The target is a WYL domain-containing protein from Rhodothermaceae.

Target sequence: MTRTEALQTIRRHAGDLLLIHFTKRTDGTHRRMLCIYNPEDAERQTFRFNPAARGLVPVWDVEKGARRFVNLDGVQSIRAMRRAMRRDDRPPIRRAAGDDWQSYQARVQDLF

Starting minibinder: SEELIRELADLLIEAVQILNDLLDEARANGGGFSLEDYTRIFQRMEHRVRRYFRERFGIDIDDPEEITDLIVEALFSSQ

This is the structural model for those sequences.
């Protein structure tokens, strides 16, 4: 997969849960990352260099709970999950009309 | 095994529905939920998988990557 193909795939799936297999830029070791690309969050980050010029894209690493770079030049595969599992098993937990994010988050946390 | 992965998918079904709701809201509202909420849900999935193995098999899984592999298999098995 080329740098351009990897970047376009990640951008096309902004907000999706992604499973990315890639080799790290620093040492070439294999990484598997469960992550989300949020373009507003990525653009808000300030770097002393241009990540895109170095083939790096900032994502949220869901497993580690931290912002990390994907080495676009080392991407081996990208799987995108628009819905996380079997789509027909259960109805979604509906957000009530007019519900705000804080009330929804509190309800979600109570389910766990 | 396929049976184990199906059992894990059933165990995690409520967490998956919440994750799907968060993903749908993120797309609709341009990221209305915090990124930390995805990690919090993932941590709850880890807790449920660890408890399942301890209760059913008497096994405490030490390696966090093994837990993640099981969750990923359950999440992506029907894709």
């Amino acid at each position: 997969m080329t740098r351009t193909e990897a970047l376009q795939t990640i951008r096309r799936h902004a907000g999706d849960l992604l499973l990315i297999h890639f080799t790290k830029r620093t040492d070439g070791t294999h990484r598997r990352m469960l992550c989300i690309y949020n373009p507003e969050d990525a653009e808000r980050q300030t770097f002393r260099f241009n990540p895109a010029a170095r083939g790096l894209v900032p994502v949220w690493d869901v497993e580690k709970g931290a912002r990390r770079f994907v080495n676009l030049d080392g991407v081996q595969s990208i799987r995108a999950m628009r819905r996380a599992m079997r789509r027909d098993d259960r109805p979604p937990i509906r957000r009530a009309a007019g519900d705000d994010w804080q009330s929804y988050q509190a309800r979600v946390q109570d389910l766990f | 095994s396929e049976e184990l992965i199906r059992e894990l998918a059933d165990l995690l079904i409520e967490a998956v529905q919440i994750l799907n709701d968060l993903l749908d809201e993120a797309r609709a509202n341009g990221g209305g939920f915090s990124l930390e909420d995805y990690t919090r849900i993932f941590q709850r999935m880890e807790h449920r998988v660890r408890r399942y193995f301890r209760e059913r098999f008497g096994i405490d899984i030490d390696d966090p990557e093994e837990i993640t592999d099981l969750i990923v298999e359950a999440l992506f098995s029907s894709q």

All structures and outcomes here are computed predictions of the interface, and none was measured in a lab.

## Variant 1: Opposite ends of the binder

After E14P+S78D, the binder was predicted to hold the target more tightly than the starting design did. Neither original residue had a steady contact. P14, in the first helix, now grazed the target's R90 and F112, while D78, in the tail, formed a salt bridge with the target's R82. Placing an acid beside that arginine plausibly helped, though the mutations were not tested separately. This variant became the current lead.

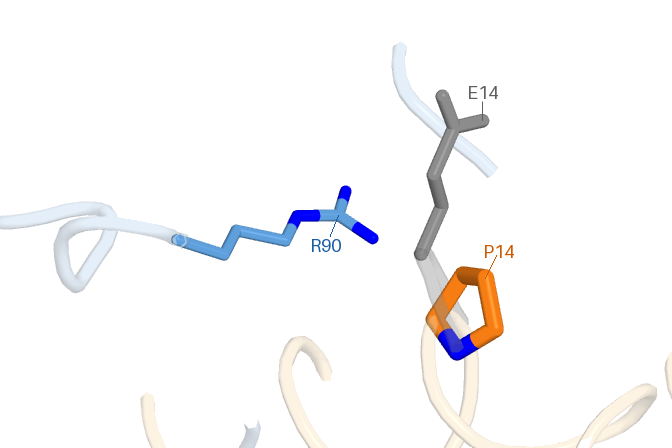
E14P near the target's R90, with the old side chain in gray, the new one in orange and target residues in blue. Here and below, any dashes link polar atoms that lie close in one sampled model; the text follows the consensus of the predictions, so the two can differ.

## Variant 2: The first two helices

What V16A+E25P+Y38H did, basically, was sharply reduce predicted binding. The small A16 lost the target's M85 and only brushed M81. P25 gave up the glutamate's packing and hydrogen bond with the target's R95, and proline can also distort a helix. In the second helix, H38 kept the target's I36 but lost V62, a nonpolar neighbor probably better suited to tyrosine's larger ring. The lead stayed as it was.

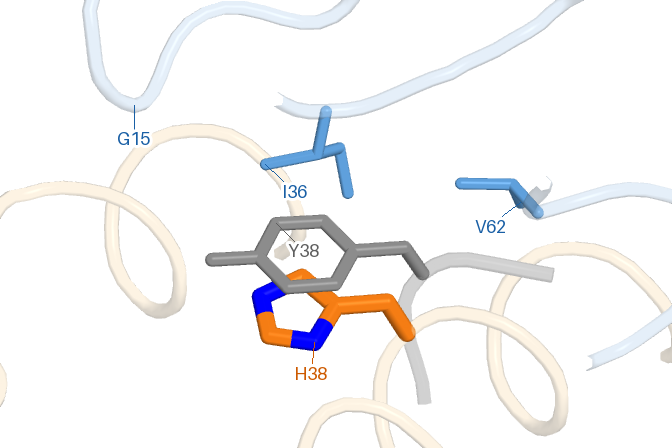
Y38H beside the target's G15, I36 and V62.

## Variant 3: Positions 44 and 76

Relative to the current lead, R44K+F76L weakened modelled binding and was dropped. F76, in the third helix, had lain across the target's L17, L18, L19, L34, R79, A80 and M81, and hydrogen-bonded to R79 through its backbone. The smaller leucine kept only the packing against R79 and M81. In the second helix, K44 retained the target's F112 but lost Q109. Reduced coverage of a largely hydrophobic patch may have contributed.

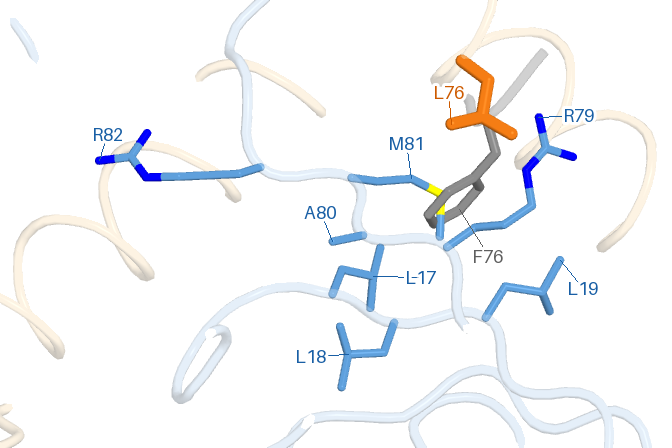
F76L with the target's L17, L18, L19 and R79 through R82.

## Variant 4: Three polar side chains

Following T39M+D69V+Q79D, the target was expected to be bound far worse than by the current lead. T39, in the second helix, had hydrogen-bonded to the target's W60 and the backbone of V62. Methionine, longer and lacking a hydroxyl, made no steady contact. V69, in the third helix, could not keep aspartate's salt bridge to the target's R32. At the binder's tip, D79 lost a backbone hydrogen bond to the target's R79 and only skimmed R82. Any of these losses could have mattered, and nothing was kept.

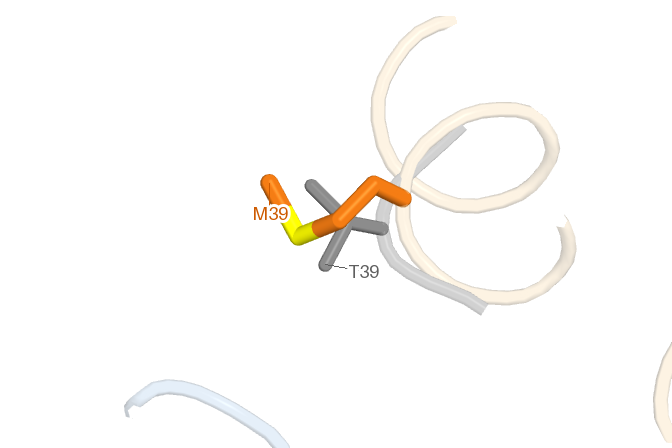
T39M, with the old binder laid onto the new pose and no target residue close enough to draw.

## Variant 5: Two leucines and an aspartate

The L19K+L22D+D37N mutations compromised predicted affinity and were discarded. In the binder's first helix, L19 had rested against the target's L17 and M81, and L22 against Y104. Their charged replacements made no steady contact, N37 lost a faint touch on the target's Q105, and the binder shifted position. Burying a charge against nonpolar side chains is costly, which makes the leucine replacements the likelier cause.

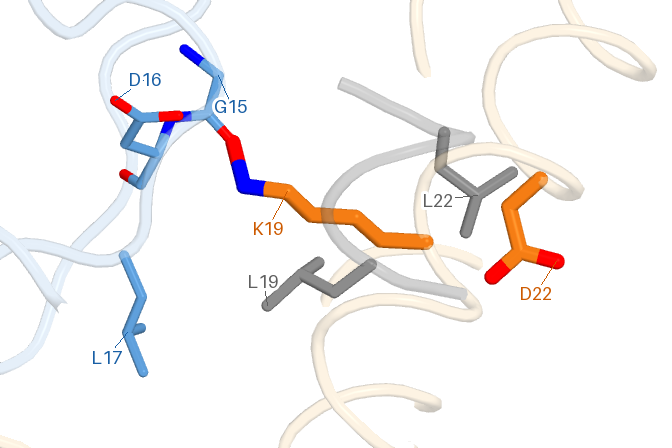
L19K and L22D near the target's G15, D16 and L17, with the old binder laid onto the new pose.

## Variant 6: Around the first loop, and the tip

With F33L+L35V+Q79D, the binder was modelled to grip the target much more loosely than the current lead did. L33 still met the target's W101. At the start of the second helix, however, the shorter V35 lost the target's D41 and a backbone hydrogen bond to W60, although it still leaned on that tryptophan. D79 again lost its backbone bond to the target's R79. The lead was unchanged.

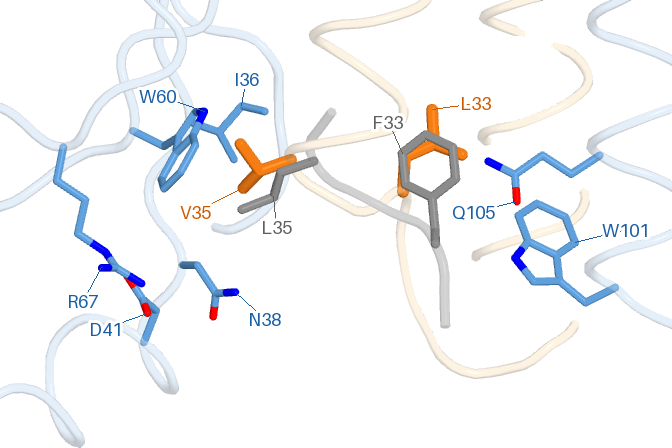
L35V and F33L among target residues including I36, D41, W60 and W101.

## Variant 7: From the first helix into the loop

What E25Q+G32K+F33Y did was boost predicted binding. Q25 let go of the target's R95, and K32 lost glycine's light touch on W101. Y33 traded the target's W101 for G15 and N38, so the loop now leaned on a different surface. That more polar setting may suit tyrosine, but the contacts alone did not clearly explain the gain. All three mutations entered the current lead.

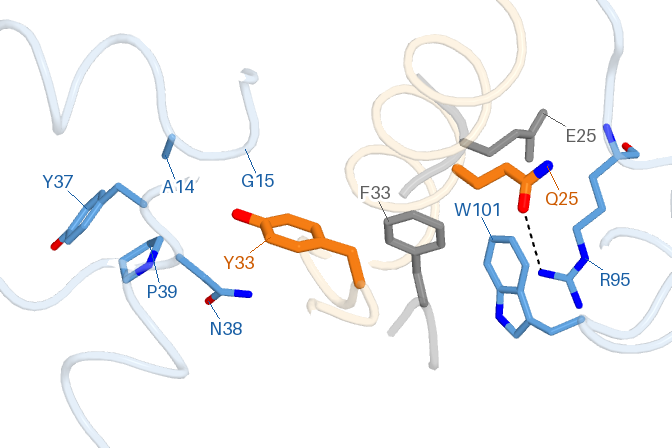
E25Q and F33Y with target residues including G15, N38, R95 and W101.

## Variant 8: Along the third helix

The D69I+E73V+F76L variant greatly reduced computed binding relative to the current lead. I69 lost the salt bridge to the target's R32, and L76 again packed only against the target's R79 and M81. Position 73 had no steady contact before or after. The binder shifted, and its E65 paired with the target's R32 while also coming close to the like-charged E63. Losing a polar anchor and aromatic packing on the same helix may have unseated it. The variant was set aside.

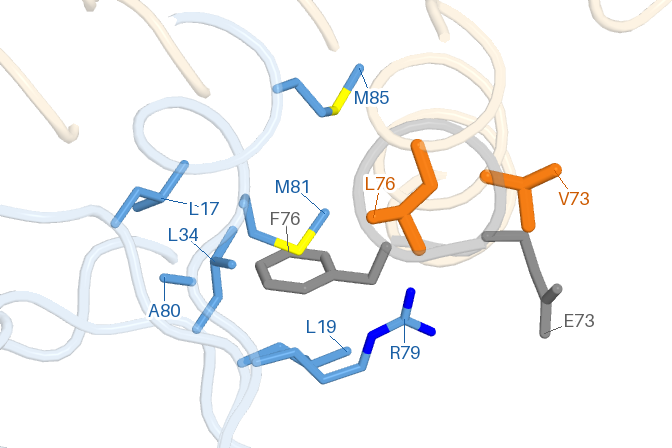
F76L and E73V, with target residues including L19, L34, R79 and M81.

## Variant 9: Positions 25, 36 and 38

Following Q25K+E36S+Y38F, the target was predicted to be bound worse than by the current lead. K25 put a positive charge near the target's R95, and the short S36 no longer reached W60. F38 preserved packing on the target's I36 and V62 but lacked the hydroxyl with which Y38 had bonded to the backbone of G15. Each change offered a plausible penalty, and none was carried forward.

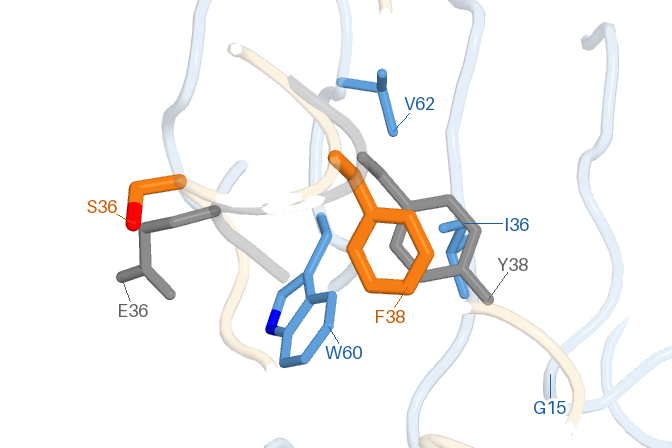
Y38F and E36S beside the target's G15, I36, W60 and V62.

## Variant 10: Positions 43 and 76

The Q43R+F76L pair lowered expected affinity, leaving the lead in place. R43, in the second helix, gained a hydrogen bond to the backbone of the target's E63, where glutamine had made no steady contact. L76 once more withdrew from the target's L17, L18, L19, L34 and A80. The new bond apparently did not offset the other changes.

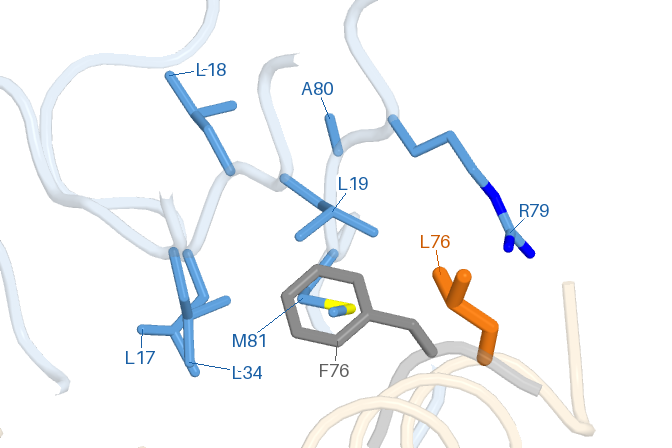
F76L against the target's L17, L18, L19, L34, R79, A80 and M81.

## Variant 11: Both ends of the third helix

After E65R+L75F, the binder's predicted hold was looser than the current lead's. R65 grazed the target's R32, an unpromising neighbor for another arginine. F75 exchanged leucine's packing on the target's M81 for a backbone hydrogen bond with R82, and the adjacent F76 lost its backbone bond to the target's R79. The bulkier ring may have nudged the helix end out of register. Neither mutation was kept.

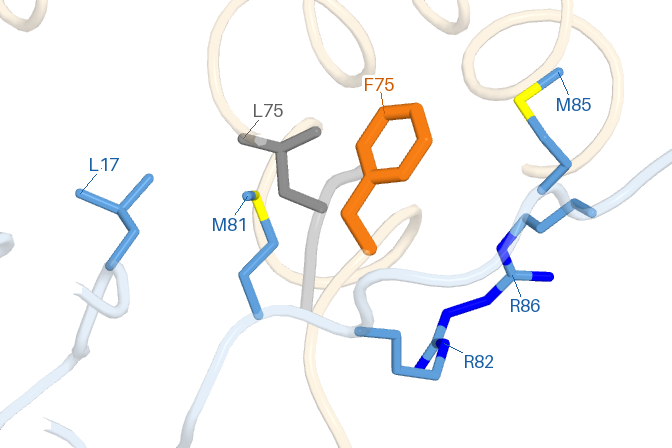
L75F near the target's L17, M81, R82, M85 and R86.

## Variant 12: Two charged positions

What R44K+E66A did, basically, was leave predicted binding as it was. K44 lost arginine's packing on the target's F112 and just reached Q109, while position 66 had no steady contact in either form. The arginine therefore seemed dispensable in this setting. The current lead was retained.

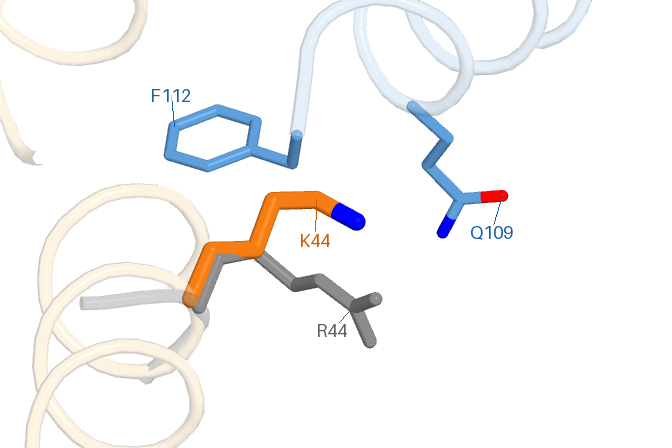
R44K beside the target's Q109 and F112.

## Variant 13: The first and third helices

Relative to the current lead, D21Q+L23M+V72I improved modelled binding. The flexible M23 settled against the target's D16 and L17, where leucine had met G15 and R83. The slightly larger I72 kept the target's L19 and added R32. Q21 lost a hydrogen bond to the backbone of the target's R94 and made only glancing contacts. Elsewhere, the binder's D10 and R27 formed salt bridges with the target's R86 and D16, respectively. Better packing and charge pairing probably outweighed the losses, and this variant became the current lead.

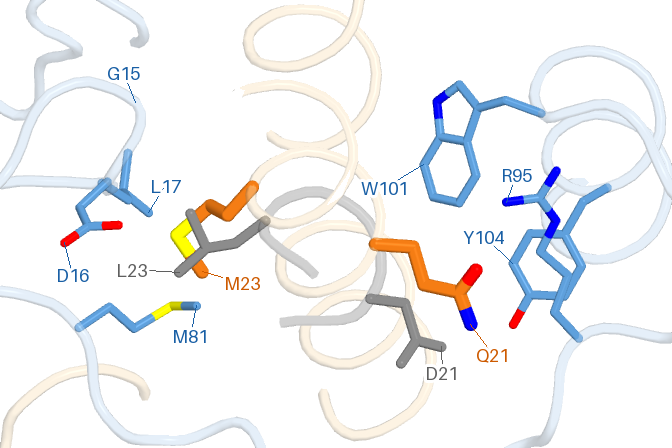
D21Q and L23M with target residues including D16, L17, R95 and Y104.

## Variant 14: Positions 51 and 76

Following R51K+F76L, the target was expected to be bound about as well as by the current lead, which stayed in place. Position 51 made no steady contact either way. L76 lost the target's L19, L34 and A80, plus the backbone bond to R79, so the contacts did not explain the even result. Perhaps the lead now depended less on the ring, which had already stopped touching the target's L17.

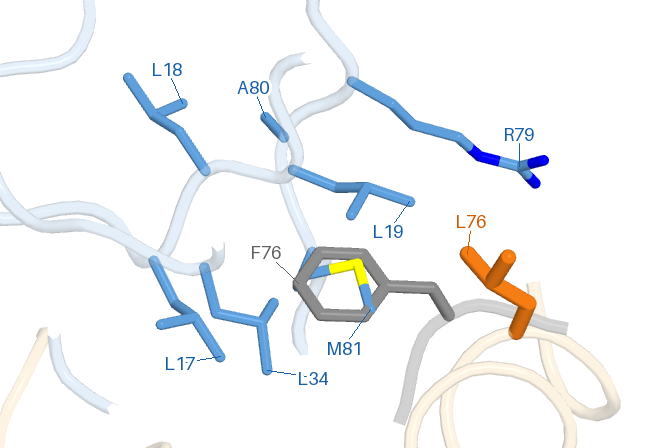
F76L with the target's L17, L18, L19, L34, R79, A80 and M81.

## Variant 15: Positions 14, 36 and 78

The P14L+E36N+D78N mutations severely compromised predicted affinity and were dropped. P14 had packed against the target's F112, whereas leucine only brushed R90 and L111. N36 still met the target's W60. D78 no longer had a steady contact to lose, and N78 grazed the target's M85. Farther away, the binder's D10 lost its salt bridge, Y33 its packing and Y38 its hydrogen bond. These scattered losses suggested a disturbance beyond the mutated sites.

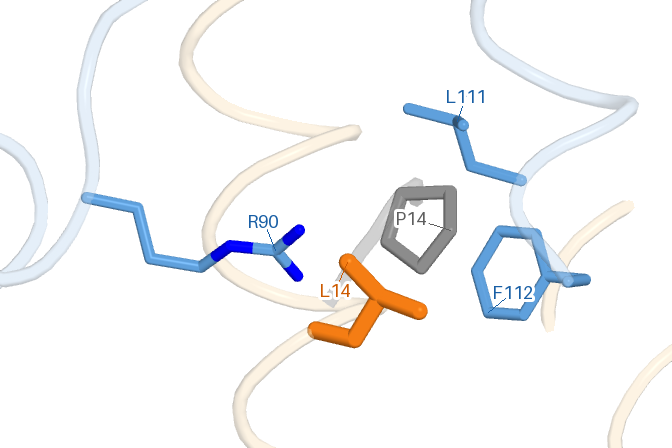
P14L near the target's R90, L111 and F112, with the old binder laid onto the new pose.

## Variant 16: Positions 13, 69 and 76

After I13L+D69T+F76L, the binder was predicted to hold on about as tightly as the current lead did. L13 made firmer contact with the target's R90, while L76 showed its usual smaller footprint. T69 replaced the salt bridge to the target's R32 with a hydrogen bond. Valine and isoleucine could not do that, so a polar partner may matter more here than the charge itself. The lead did not change.

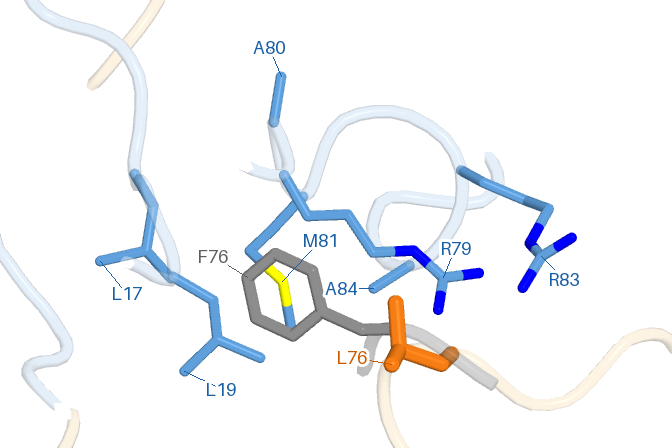
F76L with target residues including L17, L19, R79 and M81.

## What this target wants

The best design was variant 13, carrying E14P+D21Q+L23M+E25Q+G32K+F33Y+V72I+S78D. It was predicted to bind far better than the starting design, with a confidently modelled interface.

Final sequence: SEELIRELADLLIPAVQILNQLMDQARANGGKYSLEDYTRIFQRMEHRVRRYFRERFGIDIDDPEEITDLIIEALFSDQ

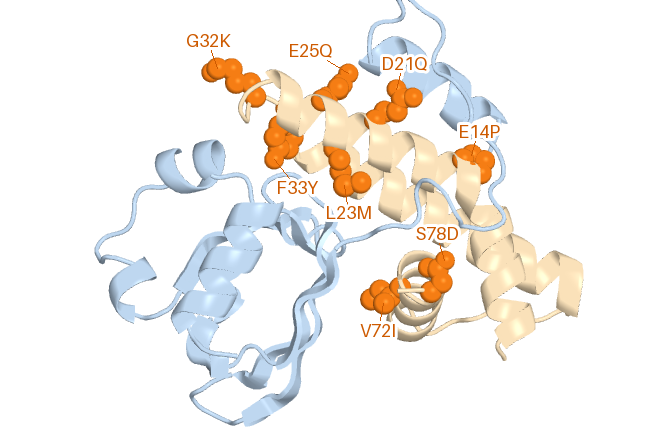
The final complex, with the target in pale blue, the binder in pale orange and side chains that differ from the start as orange spheres.

The predictions favor hydrophobic coverage pinned down by specific polar contacts, although mutations always came in groups, so single-position preferences are inferences. On the binder's second helix, they favor L35 and the small, hydroxyl-bearing T39 against the target's W60. Y38 and F42 supply aromatic packing around the target's L34, I36 and V62, with the tyrosine also bonding to G15.

On the first helix, the favored arrangement places P14 against the target's F112, and nonpolar L19 and M23 against M81 and L17. The binder's D10 and R27 meet opposite charges, and Y33 rests the following loop on the target's N38.

On the third helix, the predictions favor an acid or hydrogen-bonding side chain at 69 for the target's R32, with I72, L75 and F76 covering the patch around the target's L19 and M81. Phenylalanine is the safer choice at 76, since leucine was tolerated only in the last lead and never appeared in an improved variant.

The predictions argue against charges at binder positions 19 and 22, nonpolar residues at 39 and 69, aspartate at 79, and positive side chains facing the target's R32 or R95.